Reading a series of minibinder mutations against MraZ

The starting design was a helical minibinder of 67 residues, and it had no dependable predicted position on its target, the transcriptional regulator MraZ from Pseudomonadota.

Target sequence: MIFLSTYENKIDAKGRVSVPASFRAVLEAQQQPLIITRSLTDDCLQGQGAQRMNQIVNVLDTMDSLSPEVQMLQAMLANAQEMKPDSEGRIMLPEDFLNFAELSTTVMFVGVGRLFEMWNPDTYRARAEAQRQHARTNGLPPLILNPSSNGGEMT

Starting binder sequence: VPNSELPDAELAEQIKKLGSSVEILTELADELYRKGDDLDQADAFDASAKEALVQLKAKLAERARRQ

Modelled complex:
């Protein structure tokens, strides 16, 4: 199961926001706690199951400890927080997450496959328009396929 | 430690970890390439993913040889 589709939900005065039911269903099917992190690459939050955090730990085990990538991945782990949706499917976003992603009244939830993103809707729309203009002028970025899907054909 | 000297259980564990590394590093490189602003960092993650893939391929070949 994967995270798909886009949803907008309101943030209440206490910083609570409903996680989309379909996203909660993905996590329940995987039997994994929800982990929220700050994105390494964008001004958004990321939500994923705890197994993905274990995969990032495994990545660190295979990398040169002095590489700049190690610092970025270690920072992701250090800011990660487990969040348990309440009986109504809501999570409490701490102030530092709200400030990082500039979240105030609404959150745009964006399913991108193995994780979902949480955006300020205006920031997301501006980014999506900029990407659309870039693609029209310069073409799409290079596609990098997941090598693990091809690993079984090695000899 | 050469692949040929690894116990079966350790070889299997290293294959799993390298597969996860290739996946994660490729995803991070892709995200940075889509942004388009920090191509040097995207290239660094891509290079790390390719290095992990080379190691993964070598370990998969060793596992197949033991079969």
């Amino acid at each position: 199961m994967i995270f798909l589709s886009t949803y907008e939900n309101k943030i209440d005065a206490k910083g609570r926001v409903s996680v989309p039911a379909s996203f909660r269903a993905v996590l329940e099917a995987q039997q994994q706690p929800l982990i929220i992190t700050r994105s390494l690459t964008d001004d958004c939050l990321q939500g994923q199951g705890a197994q993905r955090m274990n995969q990032i730990v495994n990545v660190l085990d295979t990398m040169d400890s002095l590489s700049p990538e190690v610092q970025m991945l270690q920072a992701m782990l250090a800011n990660a927080q487990e969040m348990k949706p309440d009986s109504e499917g809501r999570i409490m976003l701490p102030e530092d997450f709200l400030n990082f992603a500039e979240l105030s009244t609404t959150v745009m939830f964006v399913g991108v496959g193995r994780l979902f993103e949480m955006w300020n809707p205006d920031t997301y729309r501006a980014r999506a328009e900029a990407q659309r203009q870039h693609a029209r002028t310069n073409g799409l970025p290079p596609l990098i396929l997941n090598p693990s899907s091809n690993g079984g054909e090695m000899t | 430690v050469p692949n040929s000297e690894l116990p079966d259980a350790e070889l299997a564990e290293q294959i799993k970890k390298l597969g996860s590394s290739v996946e994660i590093l490729t995803e991070l490189a892709d995200e940075l390439y889509r942004k388009g602003d920090d191509l040097d960092q995207a290239d660094a993650f891509d290079a790390s993913a390719k290095e992990a893939l080379v190691q993964l391929k070598a370990k998969l070949a060793e596992r197949a040889r033991r079969q």

All structures and effects on binding here are a prediction model's presumably reasonable guesses, and none was measured. Each design was made from the best one so far, which I call the template, and compared with it. A mutation was carried forward only if it improved on that template.

The first design, D30N, swapped an acid on the binder's first helix for its neutral amide. D30 had no target partner that could be trusted. The variant was predicted to keep about the same affinity. Its placement stayed uncertain, so the starting design remained the template.

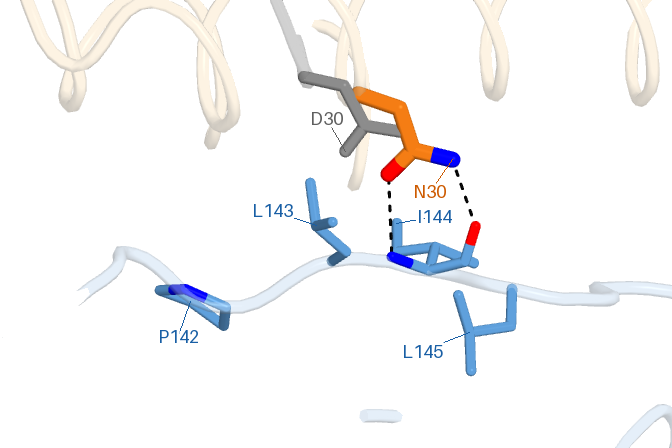
D30N is shown with the old side chain in gray, the new one in orange, and target residues P142, L143, I144 and L145 in blue. In every panel, a dashed line is a polar contact in that particular model; only those that persist from model to model count as bonds in the text.

F45R put a long, positively charged side chain in place of a second-helix phenylalanine whose contacts were undefined. Judged against the template, it diminished predicted binding. No reliable pose emerged, so it is only a guess that the ring's nonpolar surface was missed.

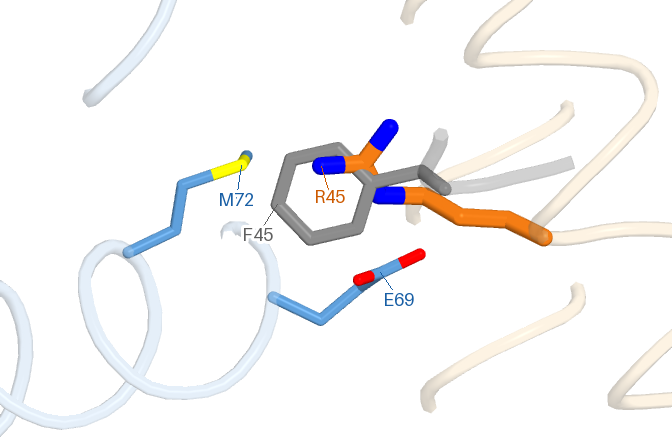
F45R is shown with target residues E69 and M72.

Farther along the second helix, L60Y replaced a leucine, also without assignable contacts, with a larger aromatic residue. The computed verdict was no gain, no loss. Y60 made no consistent contact with MraZ, which may be why its ring and hydroxyl added nothing.

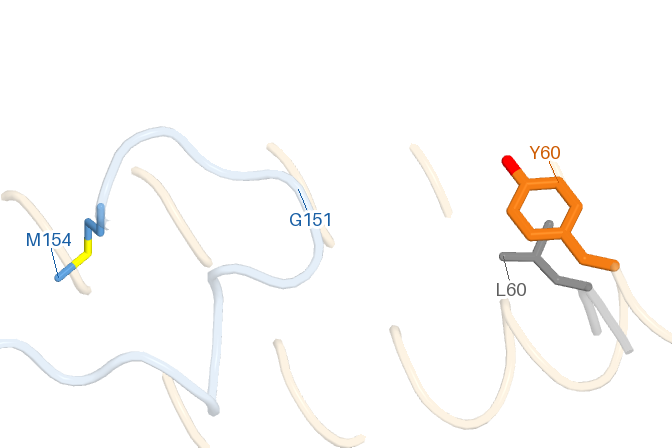
L60Y is shown with target residues G151 and M154.

E31M exchanged a first-helix glutamate with no established partner for a flexible, nonpolar methionine. Modelled engagement with the target likely remained steady. The binder still had no settled position, and removing this negative charge was apparently not enough to give it one.

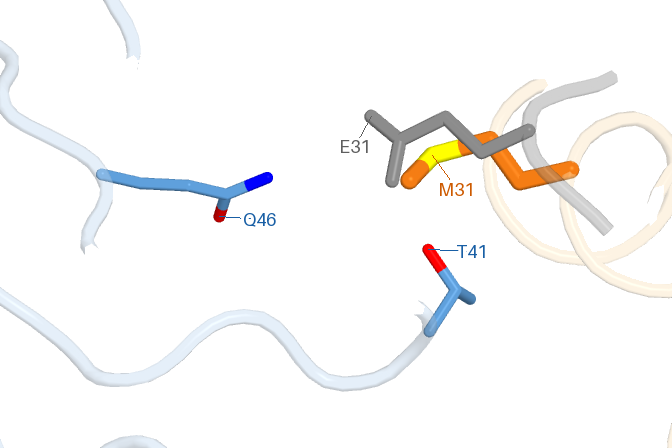
E31M is shown with target residues T41 and Q46.

L60I kept the size and greasiness of the binder's unplaced L60 but moved its branch point closer to the backbone. Affinity was estimated to be close to the template's. The pose remained unresolved. Together with the tyrosine result, this suggested that side-chain shape mattered little here.

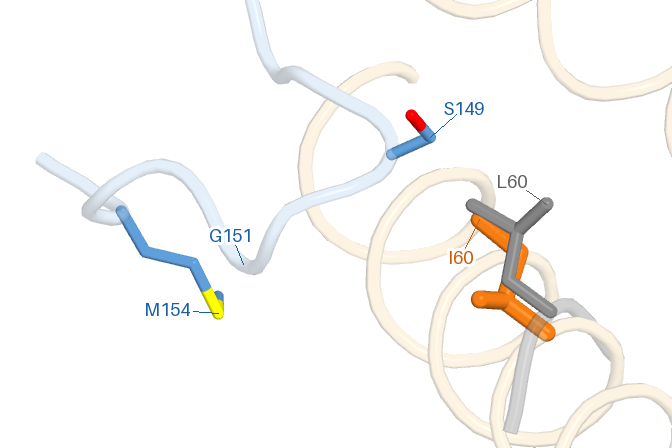
L60I is shown with target residues S149, G151 and M154.

I24E introduced an acid on the first helix, replacing an isoleucine whose target neighbours could not be identified. The variant was predicted to lose affinity. There was no trustworthy interface to inspect, but a carboxylate is costly to bury and may have been a poor substitute for a hydrophobic group.

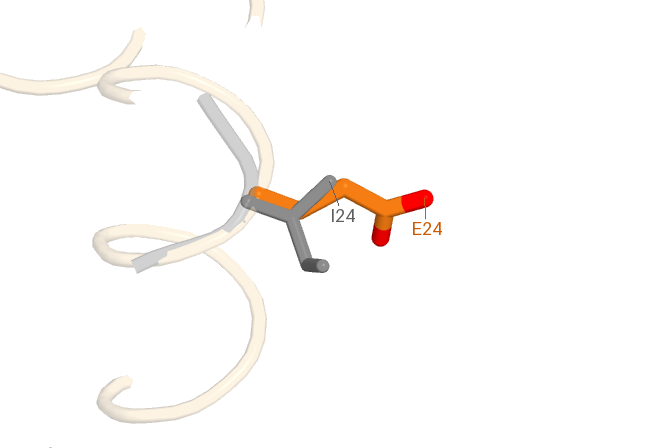
I24E is shown with the old binder laid onto the new pose and no target residue close enough to draw.

F45Q replaced the second-helix phenylalanine, still without defined contacts, with a neutral polar residue. Relative to the template, it weakened modelled binding. Placement was again uncertain. Since glutamine and arginine both did worse, loss of the hydrophobic ring was a likelier cause than arginine's charge alone.

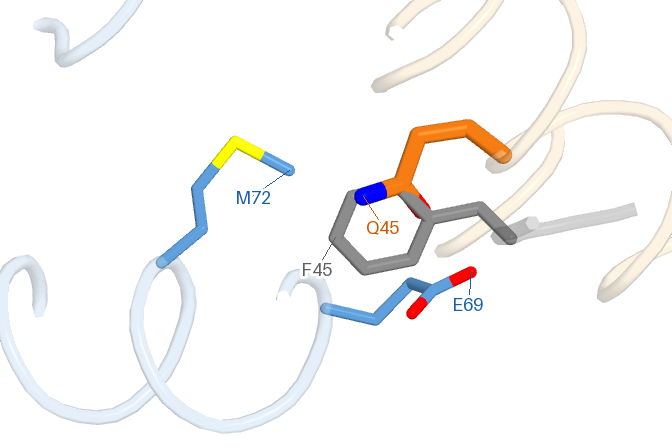
F45Q is shown with target residues E69 and M72.

S20T added a methyl group to a first-helix serine with no clear partner, preserving the hydroxyl. The prediction came out even, with nothing gained or lost. The binder did not settle onto a site, and threonine was not carried forward.

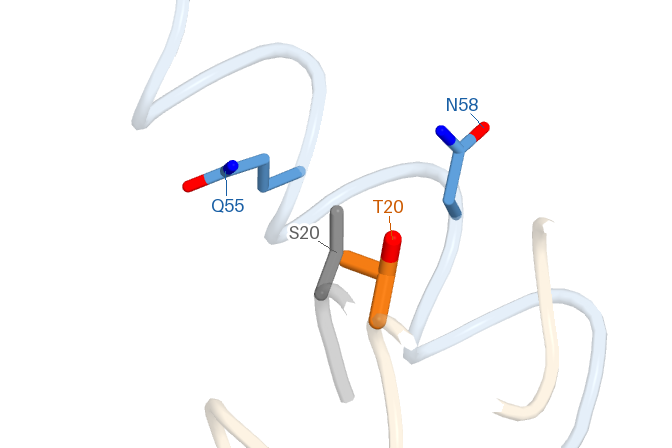
S20T is shown with target residues Q55 and N58.

D46I turned a second-helix aspartate, whose contacts were unknown, into a branched hydrophobic residue. Engagement with MraZ likely faded, according to the model. Neither version had a dependable pose, so contacts could not explain the decline.

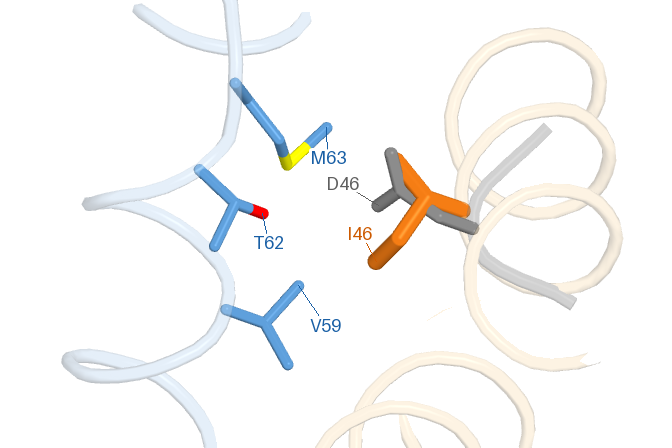
D46I is shown with the old binder laid onto the new pose, alongside target residues V59, T62 and M63.

E23Q neutralized a first-helix glutamate that had no assigned partner, while keeping its length and ability to hydrogen bond. Estimated affinity stayed near that of the template. The complex remained poorly defined, so this said little about what the charge might do in a well-seated binder.

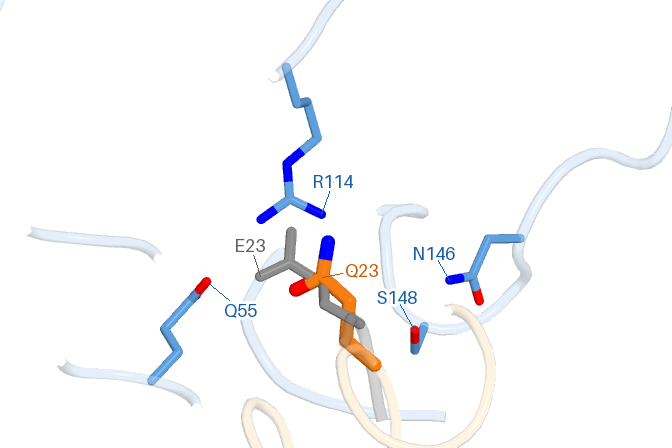
E23Q is shown with target residues Q55, R114, N146 and S148.

I24K put a positive charge in place of the binder's I24, whose contacts were still unresolved. The variant lost predicted affinity and found no reliable pose. With both charges now disfavored, the position seemed to need a nonpolar side chain. The template was still the starting design.

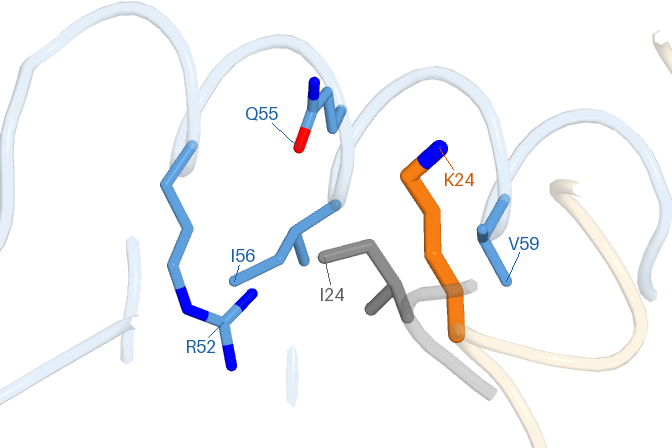
I24K is shown with target residues R52, Q55, I56 and V59.

E31K reversed the charge of the first-helix glutamate at position 31, which had no definite target contact. Judged against the template, it greatly improved predicted binding, and this design became the new template. The binder now took up a well-defined pose, with K31 resting against target T41. Methionine had also removed the acid without helping, so the lysine itself probably mattered. Its charge may have suited a patch that includes target D42 and E117, although no salt bridge from K31 appeared.

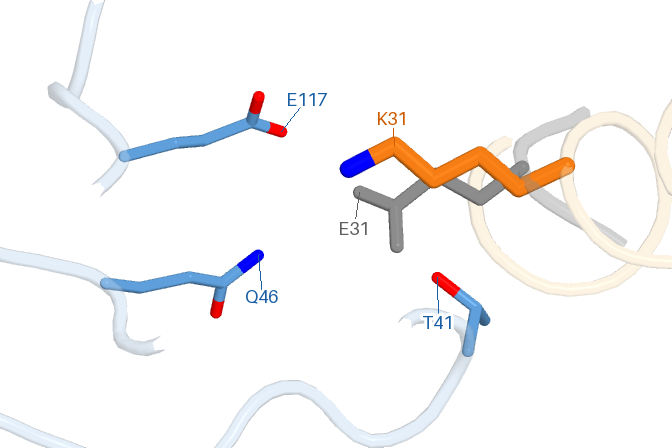
E31K is shown with target residues T41, Q46 and E117.

On the E31K template, Q41W placed a bulky indole on the second helix, where glutamine had leaned against target M72. This one was a drop, predicted to bind worse. W41 touched target P68, E69 and M72, and binder S48 gained a hydrogen bond to target E69. Those added contacts did not explain the loss, though accommodating so large a ring may have compromised the fit.

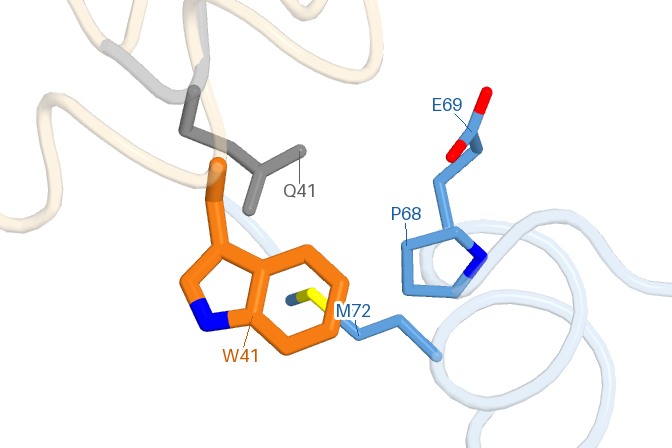
Q41W is shown with target residues P68, E69 and M72.

S21I enlarged a first-helix serine that both touched target T62 and hydrogen bonded to it. Modelled engagement likely fell away sharply. The binder no longer had a dependable position, suggesting that a bulky, branched side chain did not fit where the helix came close to the target.

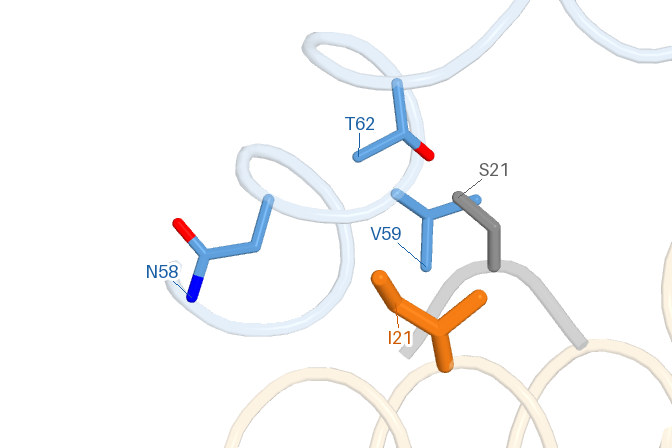
S21I is shown with target residues N58, V59 and T62.

I24Q put a neutral amide in place of the isoleucine that, in this template, nestled against I56 and V59 on a target helix. Affinity was estimated to be far lower than the template's, and the defined pose was lost. Glutamate and lysine had also done worse on the starting design. The simplest reading was that this position had to cover a hydrophobic patch, which polar groups do poorly whether charged or not.

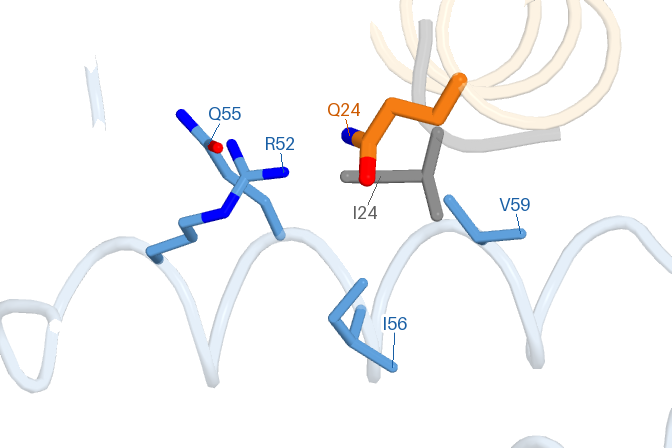
I24Q is shown with target residues R52, Q55, I56 and V59.

E23K reversed the charge of a binder glutamate that hydrogen bonded to target Q55. Compared with the template, it greatly diminished predicted binding. K23 lay near the likewise positive target R114, and the binder shifted. Its K17 and S20 lost their packing against target D61 and Q55, respectively, and its E27 lost a salt bridge to target R52. Binder F45 picked up target L73, and binder S48 hydrogen bonded to target E69, without making up the difference. Repulsion was a plausible cause, since neutral glutamine had been tolerated, albeit in the poorly placed starting design.

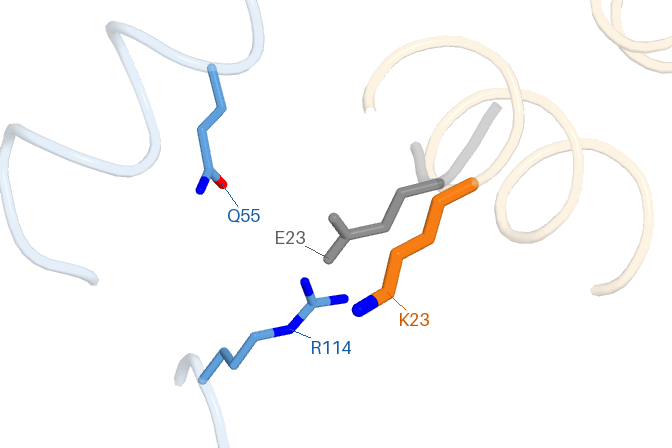
E23K is shown with target residues Q55 and R114.

S21A removed the hydroxyl from the binder serine that sat against target T62 and hydrogen bonded to it. This was a keeper, predicted to bind better, and the template became S21A/E31K. A21 packed against both V59 and T62 of the target, so the hydrogen bond appeared dispensable. Alanine favors helices and has no polar side-chain group to bury, and it was presumably small enough to fit where isoleucine had not.

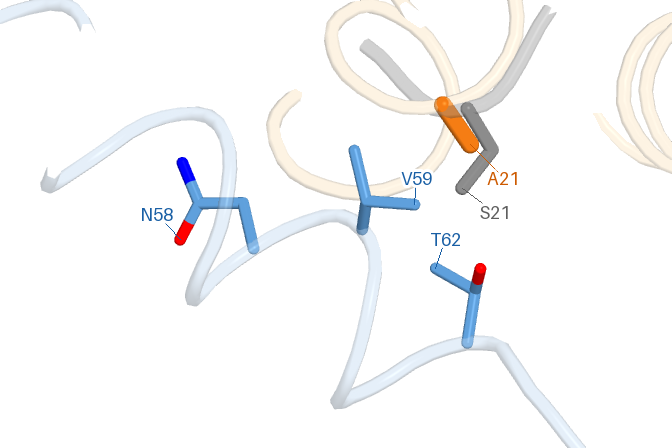
S21A is shown with target residues N58, V59 and T62.

E27V substituted a short hydrophobic residue for the first-helix glutamate that formed a salt bridge with target R52. Engagement likely weakened in the model, and the glutamate stayed. V27 found no lasting partner, and binder S20 and E23 both lost their contacts with target Q55, while binder S48 gained a hydrogen bond to target E69. The salt bridge had probably helped hold this stretch of helix in place.

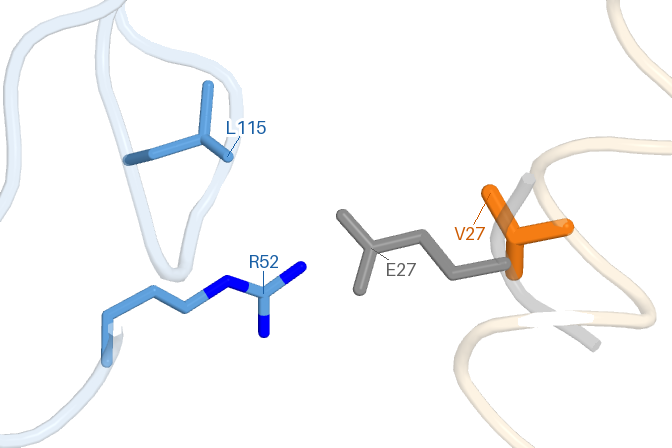
E27V is shown with target residues R52 and L115.

S20D put a short acid on the first helix, where serine had rested against target Q55. Affinity was estimated to be higher than the template's, and the mutation was kept. D20 hydrogen bonded to target Q55 and N58 and packed against both. A carboxylate is a good acceptor for amide side chains and probably reached them better than a hydroxyl could. Threonine's lack of effect fitted that idea, though it was tried before the binder had a defined pose.

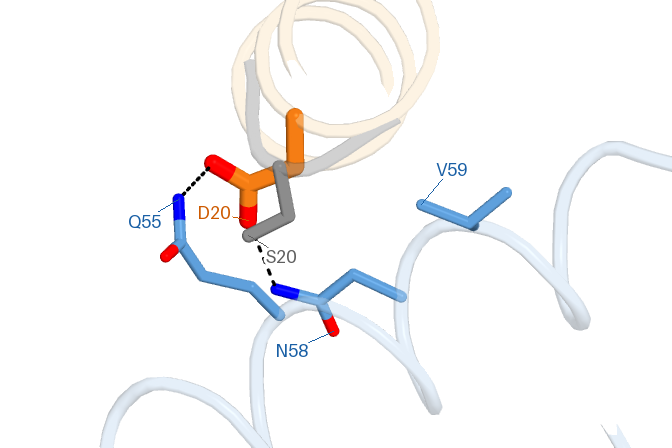
S20D is shown with target residues Q55, N58 and V59.

The best design overall was S20D/S21A/E31K. It was predicted to bind far better than the start, with a confidently modelled interface.

Final binder sequence: VPNSELPDAELAEQIKKLGDAVEILTELADKLYRKGDDLDQADAFDASAKEALVQLKAKLAERARRQ

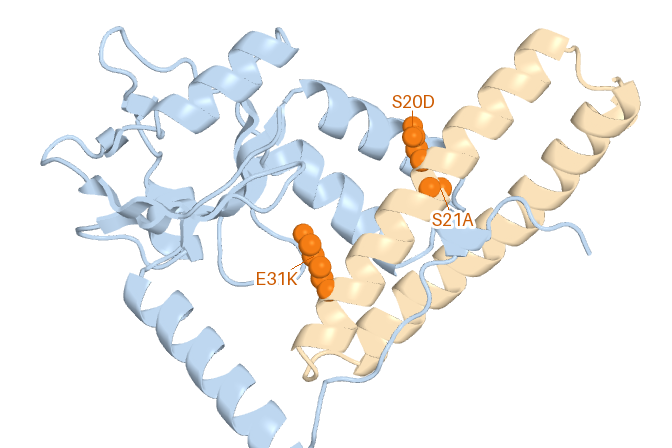
The whole final complex is shown with MraZ in pale blue, the binder in pale orange and the S20D/S21A/E31K side chains as orange spheres.

For this face of MraZ, the predictions favored a binder whose first helix carried most of the interface on a nonpolar stripe. Binder I24 covered target Q55, I56 and V59, with a small alanine at binder position 21 fitting against target V59 and T62. The binder's leucines, which were not varied along this stripe, extended it: L18 lay on target T62, L25 on target V59 and M63, L28 on target L40, and L32 on target T41. From the second helix, Q41, A44 and the hydrophobic ring of F45 covered the patch formed by target E69 and M72.

Around that stripe, the predictions favored charged residues matched to their neighbours. In the final model, binder D20 hydrogen bonded to target Q55 and N58, while binder K17, E23 and E27 formed salt bridges with target D61, R114 and R52, respectively. Lysine was preferred at binder position 31, beside target T41, whose backbone also hydrogen bonded to binder K35.

The binder changes they disfavored were polar residues at 24 or 45, a bulky branched residue at 21, a positive charge at 23 and tryptophan at 41. Trading the acid at 27 or 46 for a branched hydrophobic residue also lowered predicted binding, at 46 for no evident reason.